The target is a HIRAN domain-containing protein from Staphylococcus.

Target sequence: MNENRYFIYDGDIAGFHYRSKEIRRLAKSIYKEKVENDDPLVSETFKEEAEYGIYFKDIKVIHNPKNKYDANAIEIYSGDVFIGYVPKLLNKKVLKEMRENNDKVIHFEACYVKEDEDDEFFDDYNEPERVNLVVYYDY

Starting minibinder sequence: MEIRRKIRKLRRLFSEVVRDMSPSPEEEGPPKFDEEKFKRFRELAEELLKEVTSEEEKKEIEESPERLREFVEAYREEKEEEEQ

Folding the sequences together gives this model.
């Protein structure tokens, strides 16, 4: 029931719209790789999981003080693909946790989510595509 | 199903309020706090707390306003620093 996790953030990644094409392409590549697996248990299990989101692999988090837009920018990559930023308001808190956390490890997870256009909650406020960013640490 | 839709909407409102206050570095224009969206978020959270029966969902919905309030406080502090 309860996990030993403390969530710092669970919401949209910042800047998705500026690189959505590359992010979508990466997510589709991950999906294709998994559904084409020779083992039906792997491919069918993944299809069910993908309804909730396609998780990116090899997440790298980089504080880039030379970012020309923001010296406090925290950049998020999946492998070599830039997928966005930590929301600016969290930069100070996240940077502190990344530097001072000797007894616990801060974790970053990101997943691509595409909502069904026929779904009732789809409206003016929602884009059908987004990346959900989760930032947490264990106690 | 209707409860799940409302929870998804609550998450979207959360994200929209945060995005307004914390735009990506590439975006031009000042950060802002949309009081109307924040009010809608709080009203939906209160409505959902009356409807949900799952303890896991109830906990998520109860914690969400607190997390958003923390963002609002961070936004206000940053605005005060910029005015000095």
């Amino acid at each position: 029931m309860n996990e030993n996790r403390y969530f710092i953030y669970d919401g949209d990644i910042a800047g998705f719209h500026y690189r959505s094409k590359e992010i979508r392409r990466l997510a589709k590549s991950i999906y294709k790789e998994k559904v084409e697996n020779d083992d039906p248990l792997v491919s069918e299990t993944f299809k069910e999981e993908a309804e909730y989101g396609i998780y990116f692999k090899d997440i790298k988090v980089i504080h880039n003080p030379k970012n020309k837009y923001d010296a406090n920018a925290i950049e998020i990559y999946s492998g070599d693909v830039f997928i966005g930023y930590v929301p600016k308001l969290l930069n100070k808190k996240v940077l502190k946790e990344m530097r001072e956390n000797n007894d616990k490890v801060i974790h970053f997870e990101a997943c691509y989510v595409k909502e069904d256009e026929d779904d009732e909650f789809f409206d003016d406020y929602n884009e059908p595509e987004r990346v959900n960013l989760v930032v947490y640490y264990d106690y | 199903m209707e409860i799940r839709r409302k929870i998804r909407k609550l998450r979207r409102l959360f994200s929209e309020v945060v995005r307004d206050m914390s735009p990506s570095p590439e975006e031009e224009g000042p950060p802002k706090f949309d009081e109307e969206k924040f009010k809608r978020f709080r009203e939906l959270a209160e409505e959902l707390l009356k409807e949900v029966t799952s303890e896991e969902e109830k906990k998520e919905i109860e914690e969400s306003p607190e997390r958003l309030r923390e963002f609002v406080e961070a936004y206000r502090e940053e605005k005060e620093e910029e005015e000095q």

All structures and binding outcomes here are computational predictions, and none has been measured.

Trial 1 makes the replacement E27V, and predicted binding is weaker than for the starting design. In the binder's loop, valine rests against target Tyr18 just as Glu27 does, but binder Arg19 loses its hydrogen bond to target His17. Simply touching Tyr18 seems insufficient, so glutamate's length or polar tip may matter.

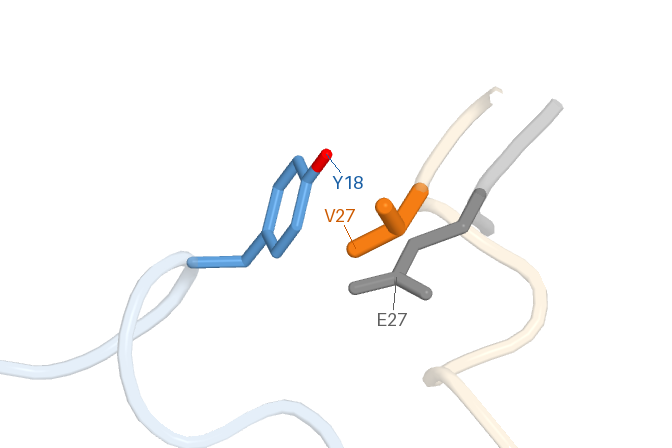
E27V beside target Tyr18, with the old side chain in gray, the new one in orange and the target in blue. The close-ups each come from a single predicted structure, whose polar contacts are dashed; the description keeps to bonds found in a majority of the models.

In trial 2, R8P/R12N greatly underperforms the starting design in silico. In the binder's first helix, Arg8 originally forms a salt bridge with target Asp119, and Arg12 lies against target Asn126. The variant cannot be placed reliably on the target. Proline may disrupt the helix, since it lacks a backbone amide hydrogen, but its effect is not isolated here.

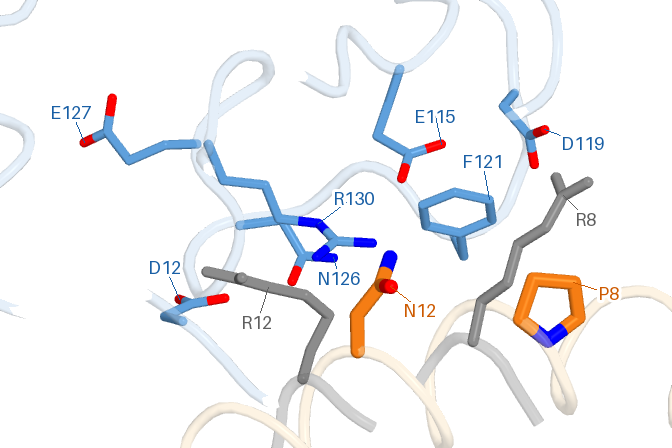
R8P/R12N laid onto the earlier design's pose, near target Asp119, Asn126 and Arg130.

Trial 3, S24P, is predicted to improve binding. Serine at this loop position touches only target Ala14, whereas proline also reaches target Gly15 and Tyr18. Its ring offers more nonpolar surface and restricts the backbone, which may hold the loop in a shape that suits this patch. The S24P design becomes the running best.

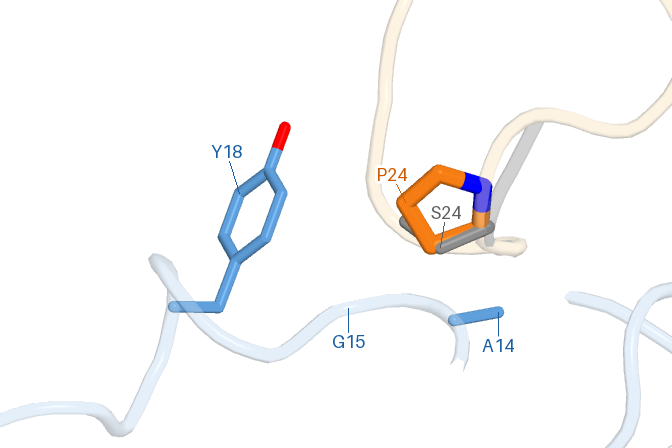
S24P with target Ala14, Gly15 and Tyr18.

With R8Q/E70L in trial 4, predicted binding is much weaker. Neutral Gln8 gives up the salt bridge to target Asp119, and binder Glu78 comes away from target Leu89, although other contacts form. Position 70, in the binder's third helix, has no consistent partner before or after. Losing either charge could be responsible, and the contacts do not readily explain so large a drop.

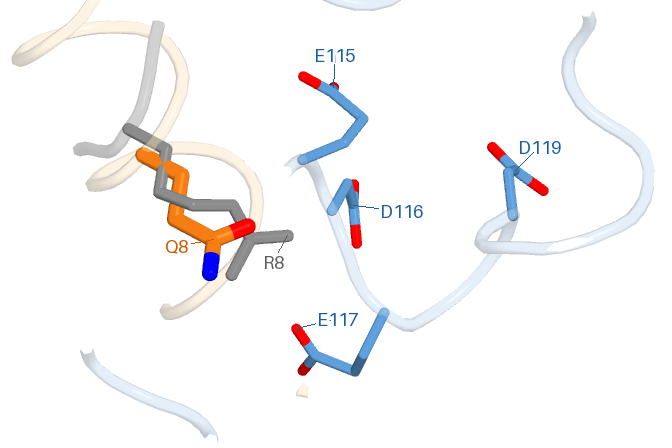
R8Q near target Glu115, Asp116, Glu117 and Asp119.

Trial 5 combines P23N/E70K and is predicted to impair binding severely, leaving no dependable bound arrangement. In the running best, loop residue Pro23 only grazes target Lys88, and binder Glu70 has no lasting contact. Direct contacts therefore explain little, though a looser loop or the charge reversal could contribute.

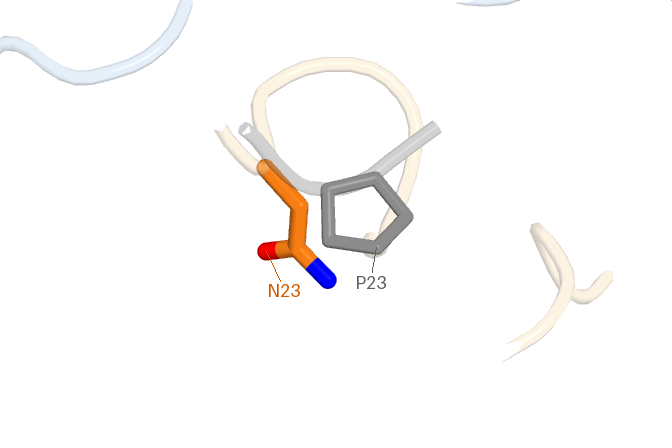
P23N, with no target residue close enough to be drawn.

P25I, in trial 6, underperforms the running best in silico. Loop residue Pro25 sits against target Tyr69, Asp70 and Tyr85. Isoleucine keeps the tyrosines but trades Asp70 for target Lys88, while binder Pro24 loses target Ala14. This suggests that proline helps position its neighbor, a job that nonpolar bulk alone does not do.

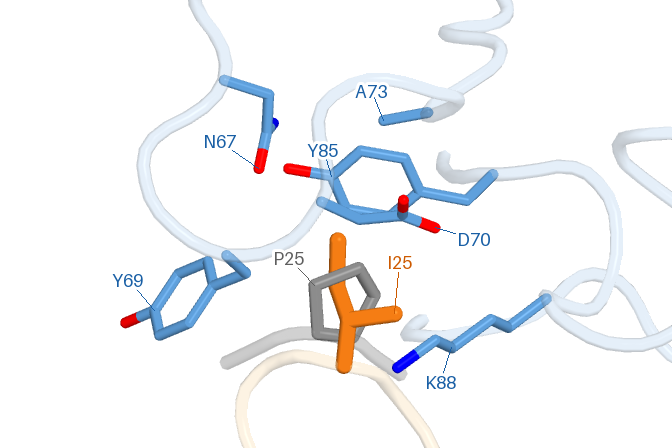
P25I among target Tyr69, Asp70, Tyr85 and Lys88.

Trial 7 introduces S15E/P24V, and predicted binding weakens. Val24 keeps proline's contacts and adds target Tyr85, but binder Pro25 and Glu26 lose target Asp70 and Tyr69, respectively. In the first helix, Glu15 touches target Asp12 as serine does and adds target Gly11, but it brings a negative charge next to the aspartate. Repulsion, a changed loop or both may outweigh the added packing.

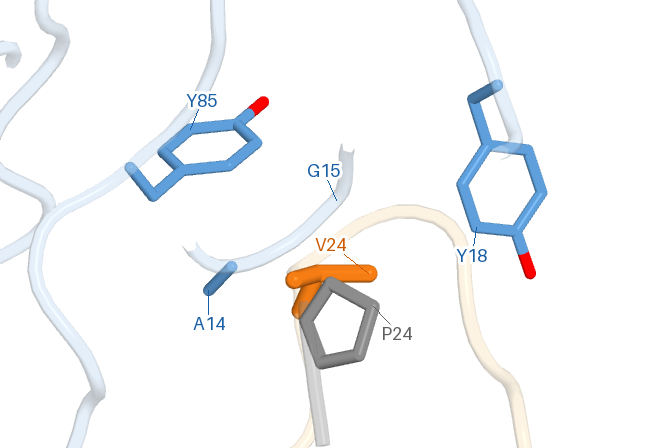
P24V with target Ala14, Gly15, Tyr18 and Tyr85.

In trial 8, R5E/E66R outperforms the running best in silico. Arg5, in the first helix, only brushes target Asp118 beforehand, and Glu66, in the third, has no regular partner. Neither new side chain holds a contact. Elsewhere, binder Phe14 settles against target Tyr9, while binder Arg11 and Glu60 approach like charges on the target. The benefit may be indirect, as these contacts offer no clear explanation. Both replacements are carried forward with S24P.

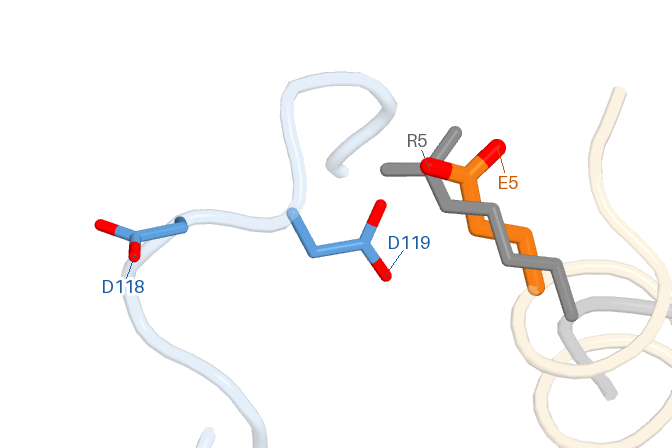
R5E near target Asp118 and Asp119.

Trial 9, R40W/R67V, leaves predicted binding about the same. Position 40, in the second helix, engages the target with neither side chain. In the third helix, Val67 lies against target Phe7 and Tyr9 as arginine does, suggesting that this contact depends more on the side chain's carbons than on its charge. The pair is not kept.

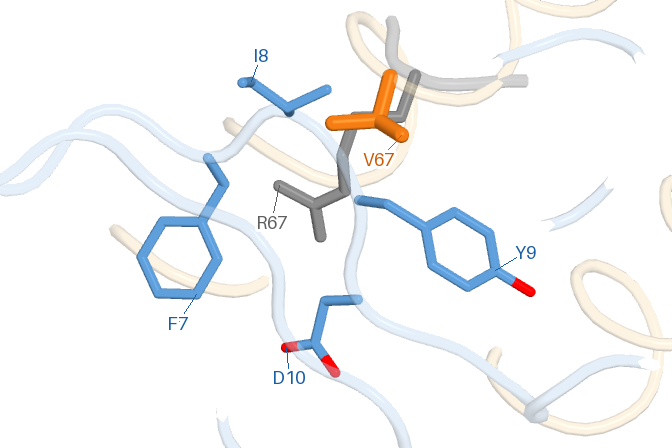
R67V beside target Phe7, Ile8, Tyr9 and Asp10.

R19E in trial 10 performs on a par with the running best in silico and is not adopted. By now binder Arg19, in the first helix, has no persistent target contact, and glutamate finds none. That may be why the charge reversal is tolerated, even though some contacts lapse elsewhere.

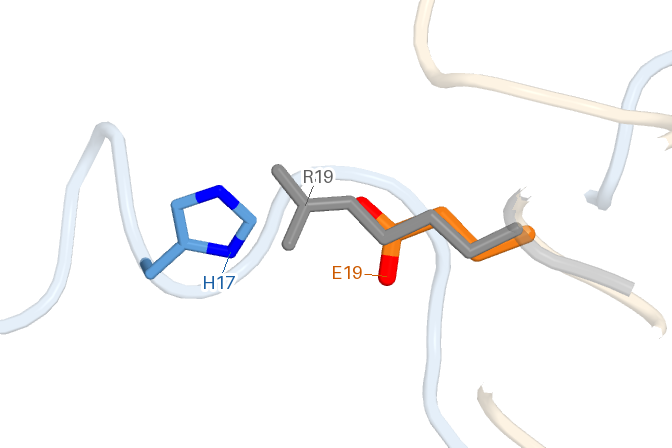
R19E near target His17.

For F14V/P24Y in trial 11, predicted binding is far weaker, and no trustworthy complex emerges. The replacements remove the Phe14 ring that meets target Tyr9 and the Pro24 ring that meets target Ala14 and Gly15. Valine may be too short for the first site, or tyrosine too bulky for the second.

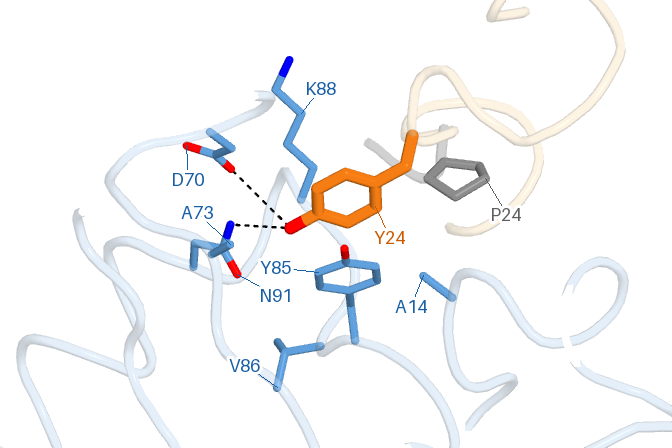
P24Y with target Ala14, Asp70, Tyr85 and Lys88.

Trial 12 tests P24Y/E70A, which underperforms by a wide margin in silico and again cannot be positioned with confidence. In the current running best, Glu70 hydrogen-bonds to target Tyr6 and forms a salt bridge with target Lys93, and alanine can do neither. Tyr24 is suspect because it recurs from the previous trial, but each time its companion replacement could also explain the loss.

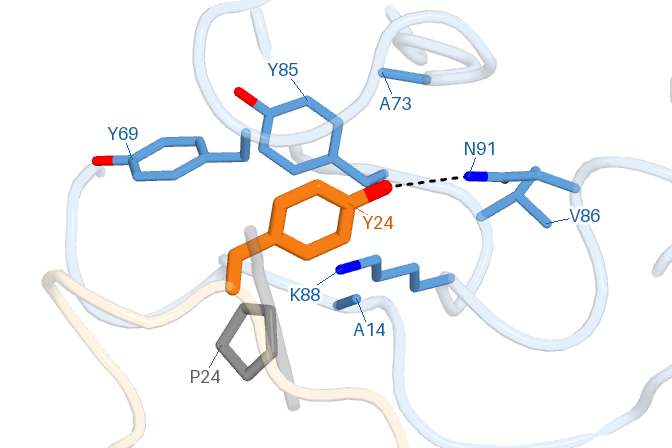
P24Y with target Ala14, Tyr69, Tyr85 and Lys88.

The E16L/F71Y pair of trial 13 is predicted to impair binding. Phe71, in the third helix, occupies a nonpolar patch formed by target Tyr9, Pro87, Leu89 and Leu90. Tyrosine keeps only the leucines and hydrogen-bonds to the backbone of target Ile8, and the binder shifts. In the first helix, position 16 goes from skimming target Asn126 to leaning on target Tyr125. Accommodating the new hydroxyl may spoil the fit, although Leu16 could also drive the shift.

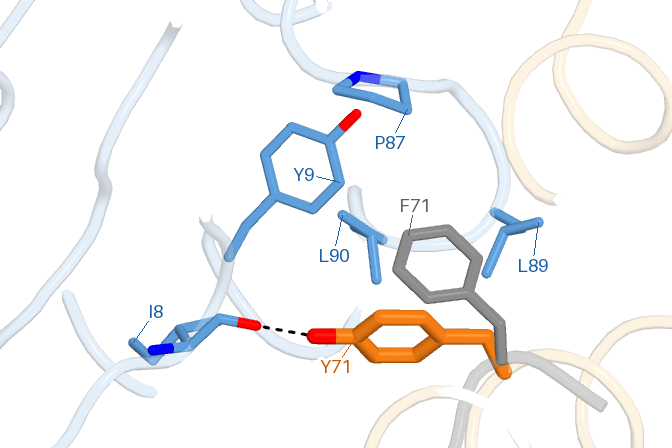
F71Y among target Ile8, Tyr9, Pro87, Leu89 and Leu90.

Trial 14 makes E27D, and predicted binding is much weaker. Glu27 now both touches and hydrogen-bonds to target Tyr18, while aspartate holds no contact. The binder moves, and its Ser22 loses hydrogen bonds to the backbone of target Lys88 and Leu89. Aspartate has the same charge but is one methylene shorter, so reach is the likely issue.

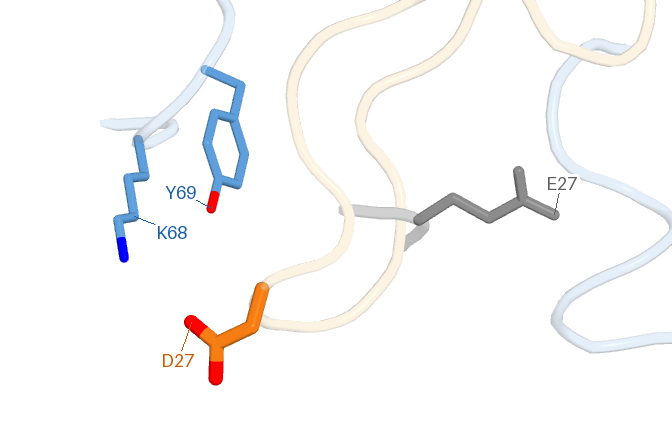
E27D, with the old binder laid onto the new pose, near target Lys68 and Tyr69.

R8F/E70D, in trial 15, makes little difference to predicted binding and is not retained. Binder position 8 exchanges a salt bridge, now with target Asp116, for nonpolar contact with target Phe121. The shorter Asp70 only just reaches target Tyr6 and Lys93. A gain may offset a loss, or neither original interaction may be essential.

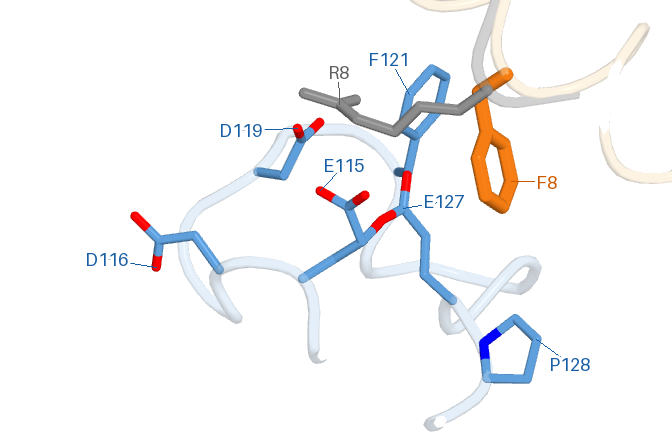
R8F near target Asp116, Asp119 and Phe121.

In trial 16, R11L is predicted to impair binding greatly. Arg11, in the first helix, forms a salt bridge with target Asp10 despite lying near the positive target Arg130. Leucine finds no stable partner, and binder Ser15 and Arg67 lose a hydrogen bond to target Asp12 and contact with target Phe7, respectively. The arginine's interactions appear to be worth more than any repulsion it brings.

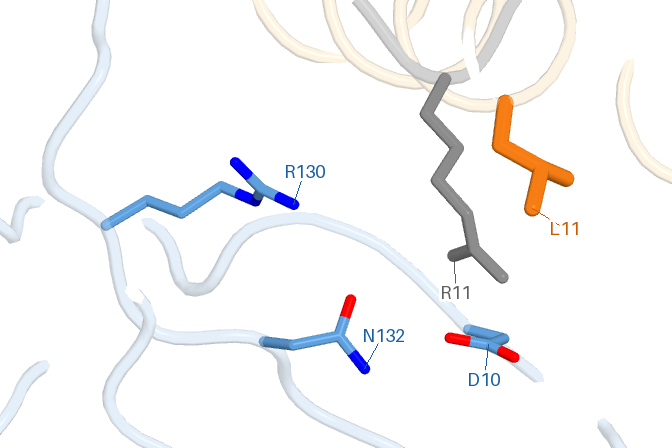
R11L with target Asp10, Arg130 and Asn132.

Trial 17, E78Y, underperforms in silico. Glu78, in the third helix, makes only glancing contact with target Leu89. Tyrosine rests more fully on that leucine, but binder Ala74 loses its own contact with it. The larger ring may simply displace existing packing.

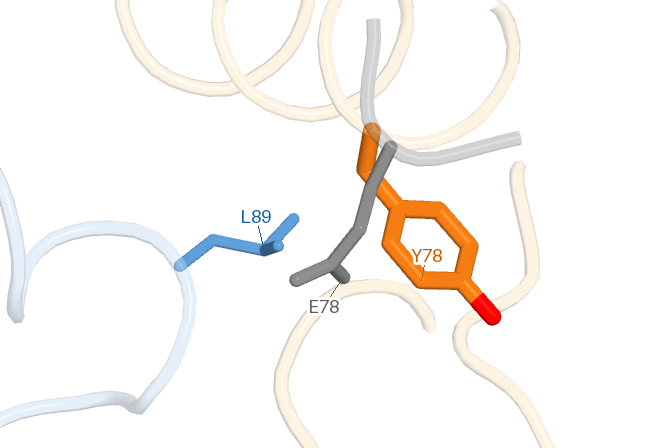
E78Y beside target Leu89.

With E27P in trial 18, predicted binding is far weaker, and the binder's placement becomes uncertain. Proline cannot supply glutamate's hydrogen bond to target Tyr18, and it may also bend the loop unfavorably. Together with valine and aspartate, this points to a preference for a long, polar side chain here.

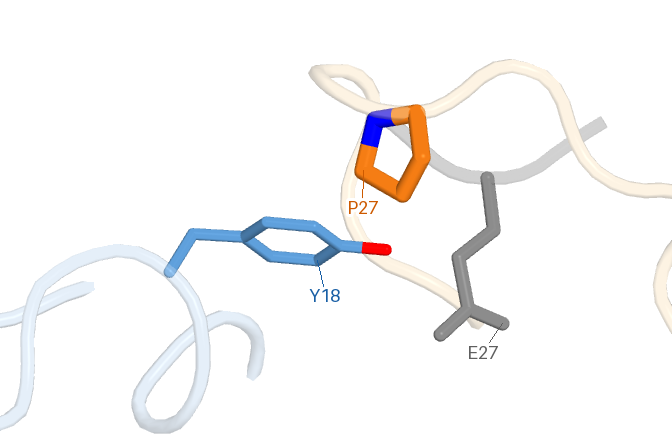
E27P beside target Tyr18.

Trial 19 introduces S15N/F71I, and predicted binding is stronger. Asn15 keeps serine's packing and hydrogen bonding with target Asp12 and adds a hydrogen bond to that residue's backbone. Ile71 stays against target Tyr9 and Leu89 but lets go of target Pro87 and Leu90. A neutral amide plausibly suits the aspartate while isoleucine keeps the other site nonpolar, though neither replacement can be credited alone. Both are kept.

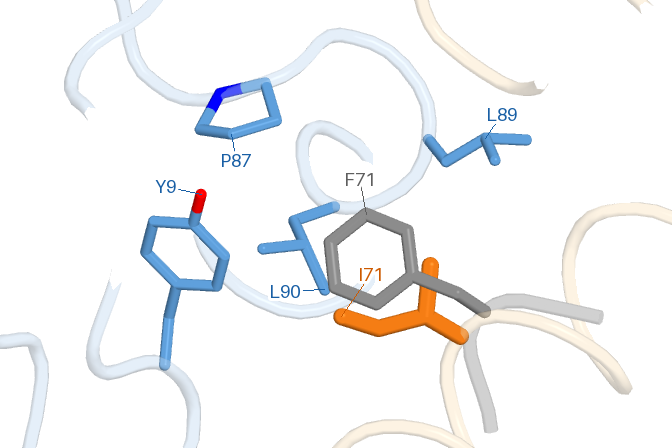
F71I among target Tyr9, Pro87, Leu89 and Leu90.

The overall best design carries R5E/S15N/S24P/E66R/F71I. Its predicted binding is much stronger than that of the starting design, and its interface is modelled with confidence.

Final sequence: MEIREKIRKLRRLFNEVVRDMSPPPEEEGPPKFDEEKFKRFRELAEELLKEVTSEEEKKEIEESPRRLREIVEAYREEKEEEEQ

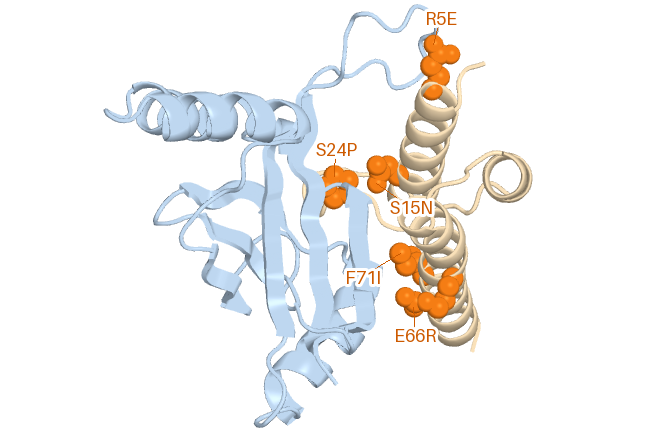
The whole final complex, with the target in pale blue, the binder in pale orange and side chains that differ from the start as orange spheres.

The predictions favor a binder that meets this target with a precisely shaped loop and its first and third helices. In the loop, Ser22 hydrogen-bonds to the backbone of target Lys88 and Leu89, and Glu26 pairs with target Arg19, although neither binder position is varied. Proline is preferred at 24, against target Ala14 and Gly15, and at 25, against target Tyr69 and Tyr85. Position 27 favors glutamate, which is long enough to hydrogen-bond to target Tyr18.

In the first helix, the favored combination is arginine at 11, an aromatic ring at 14 against target Tyr9, and a neutral hydrogen-bonding side chain at 15 facing target Asp12. The third helix supplies nonpolar surface from positions 67, 71 and 75 to target Phe7, Tyr9 and Leu89. In the final model, its Arg66 and Glu70 also hydrogen-bond to target Tyr6, and Glu70 pairs with target Lys93.

Single replacements argue against valine, aspartate or proline at binder position 27, leucine at 11, isoleucine at 25 and tyrosine at 78. With less certainty, because they come in pairs, the predictions also disfavor proline in the first helix, a negative charge at 15, tyrosine at 24 or 71, and loss of the acidic side chain at 70.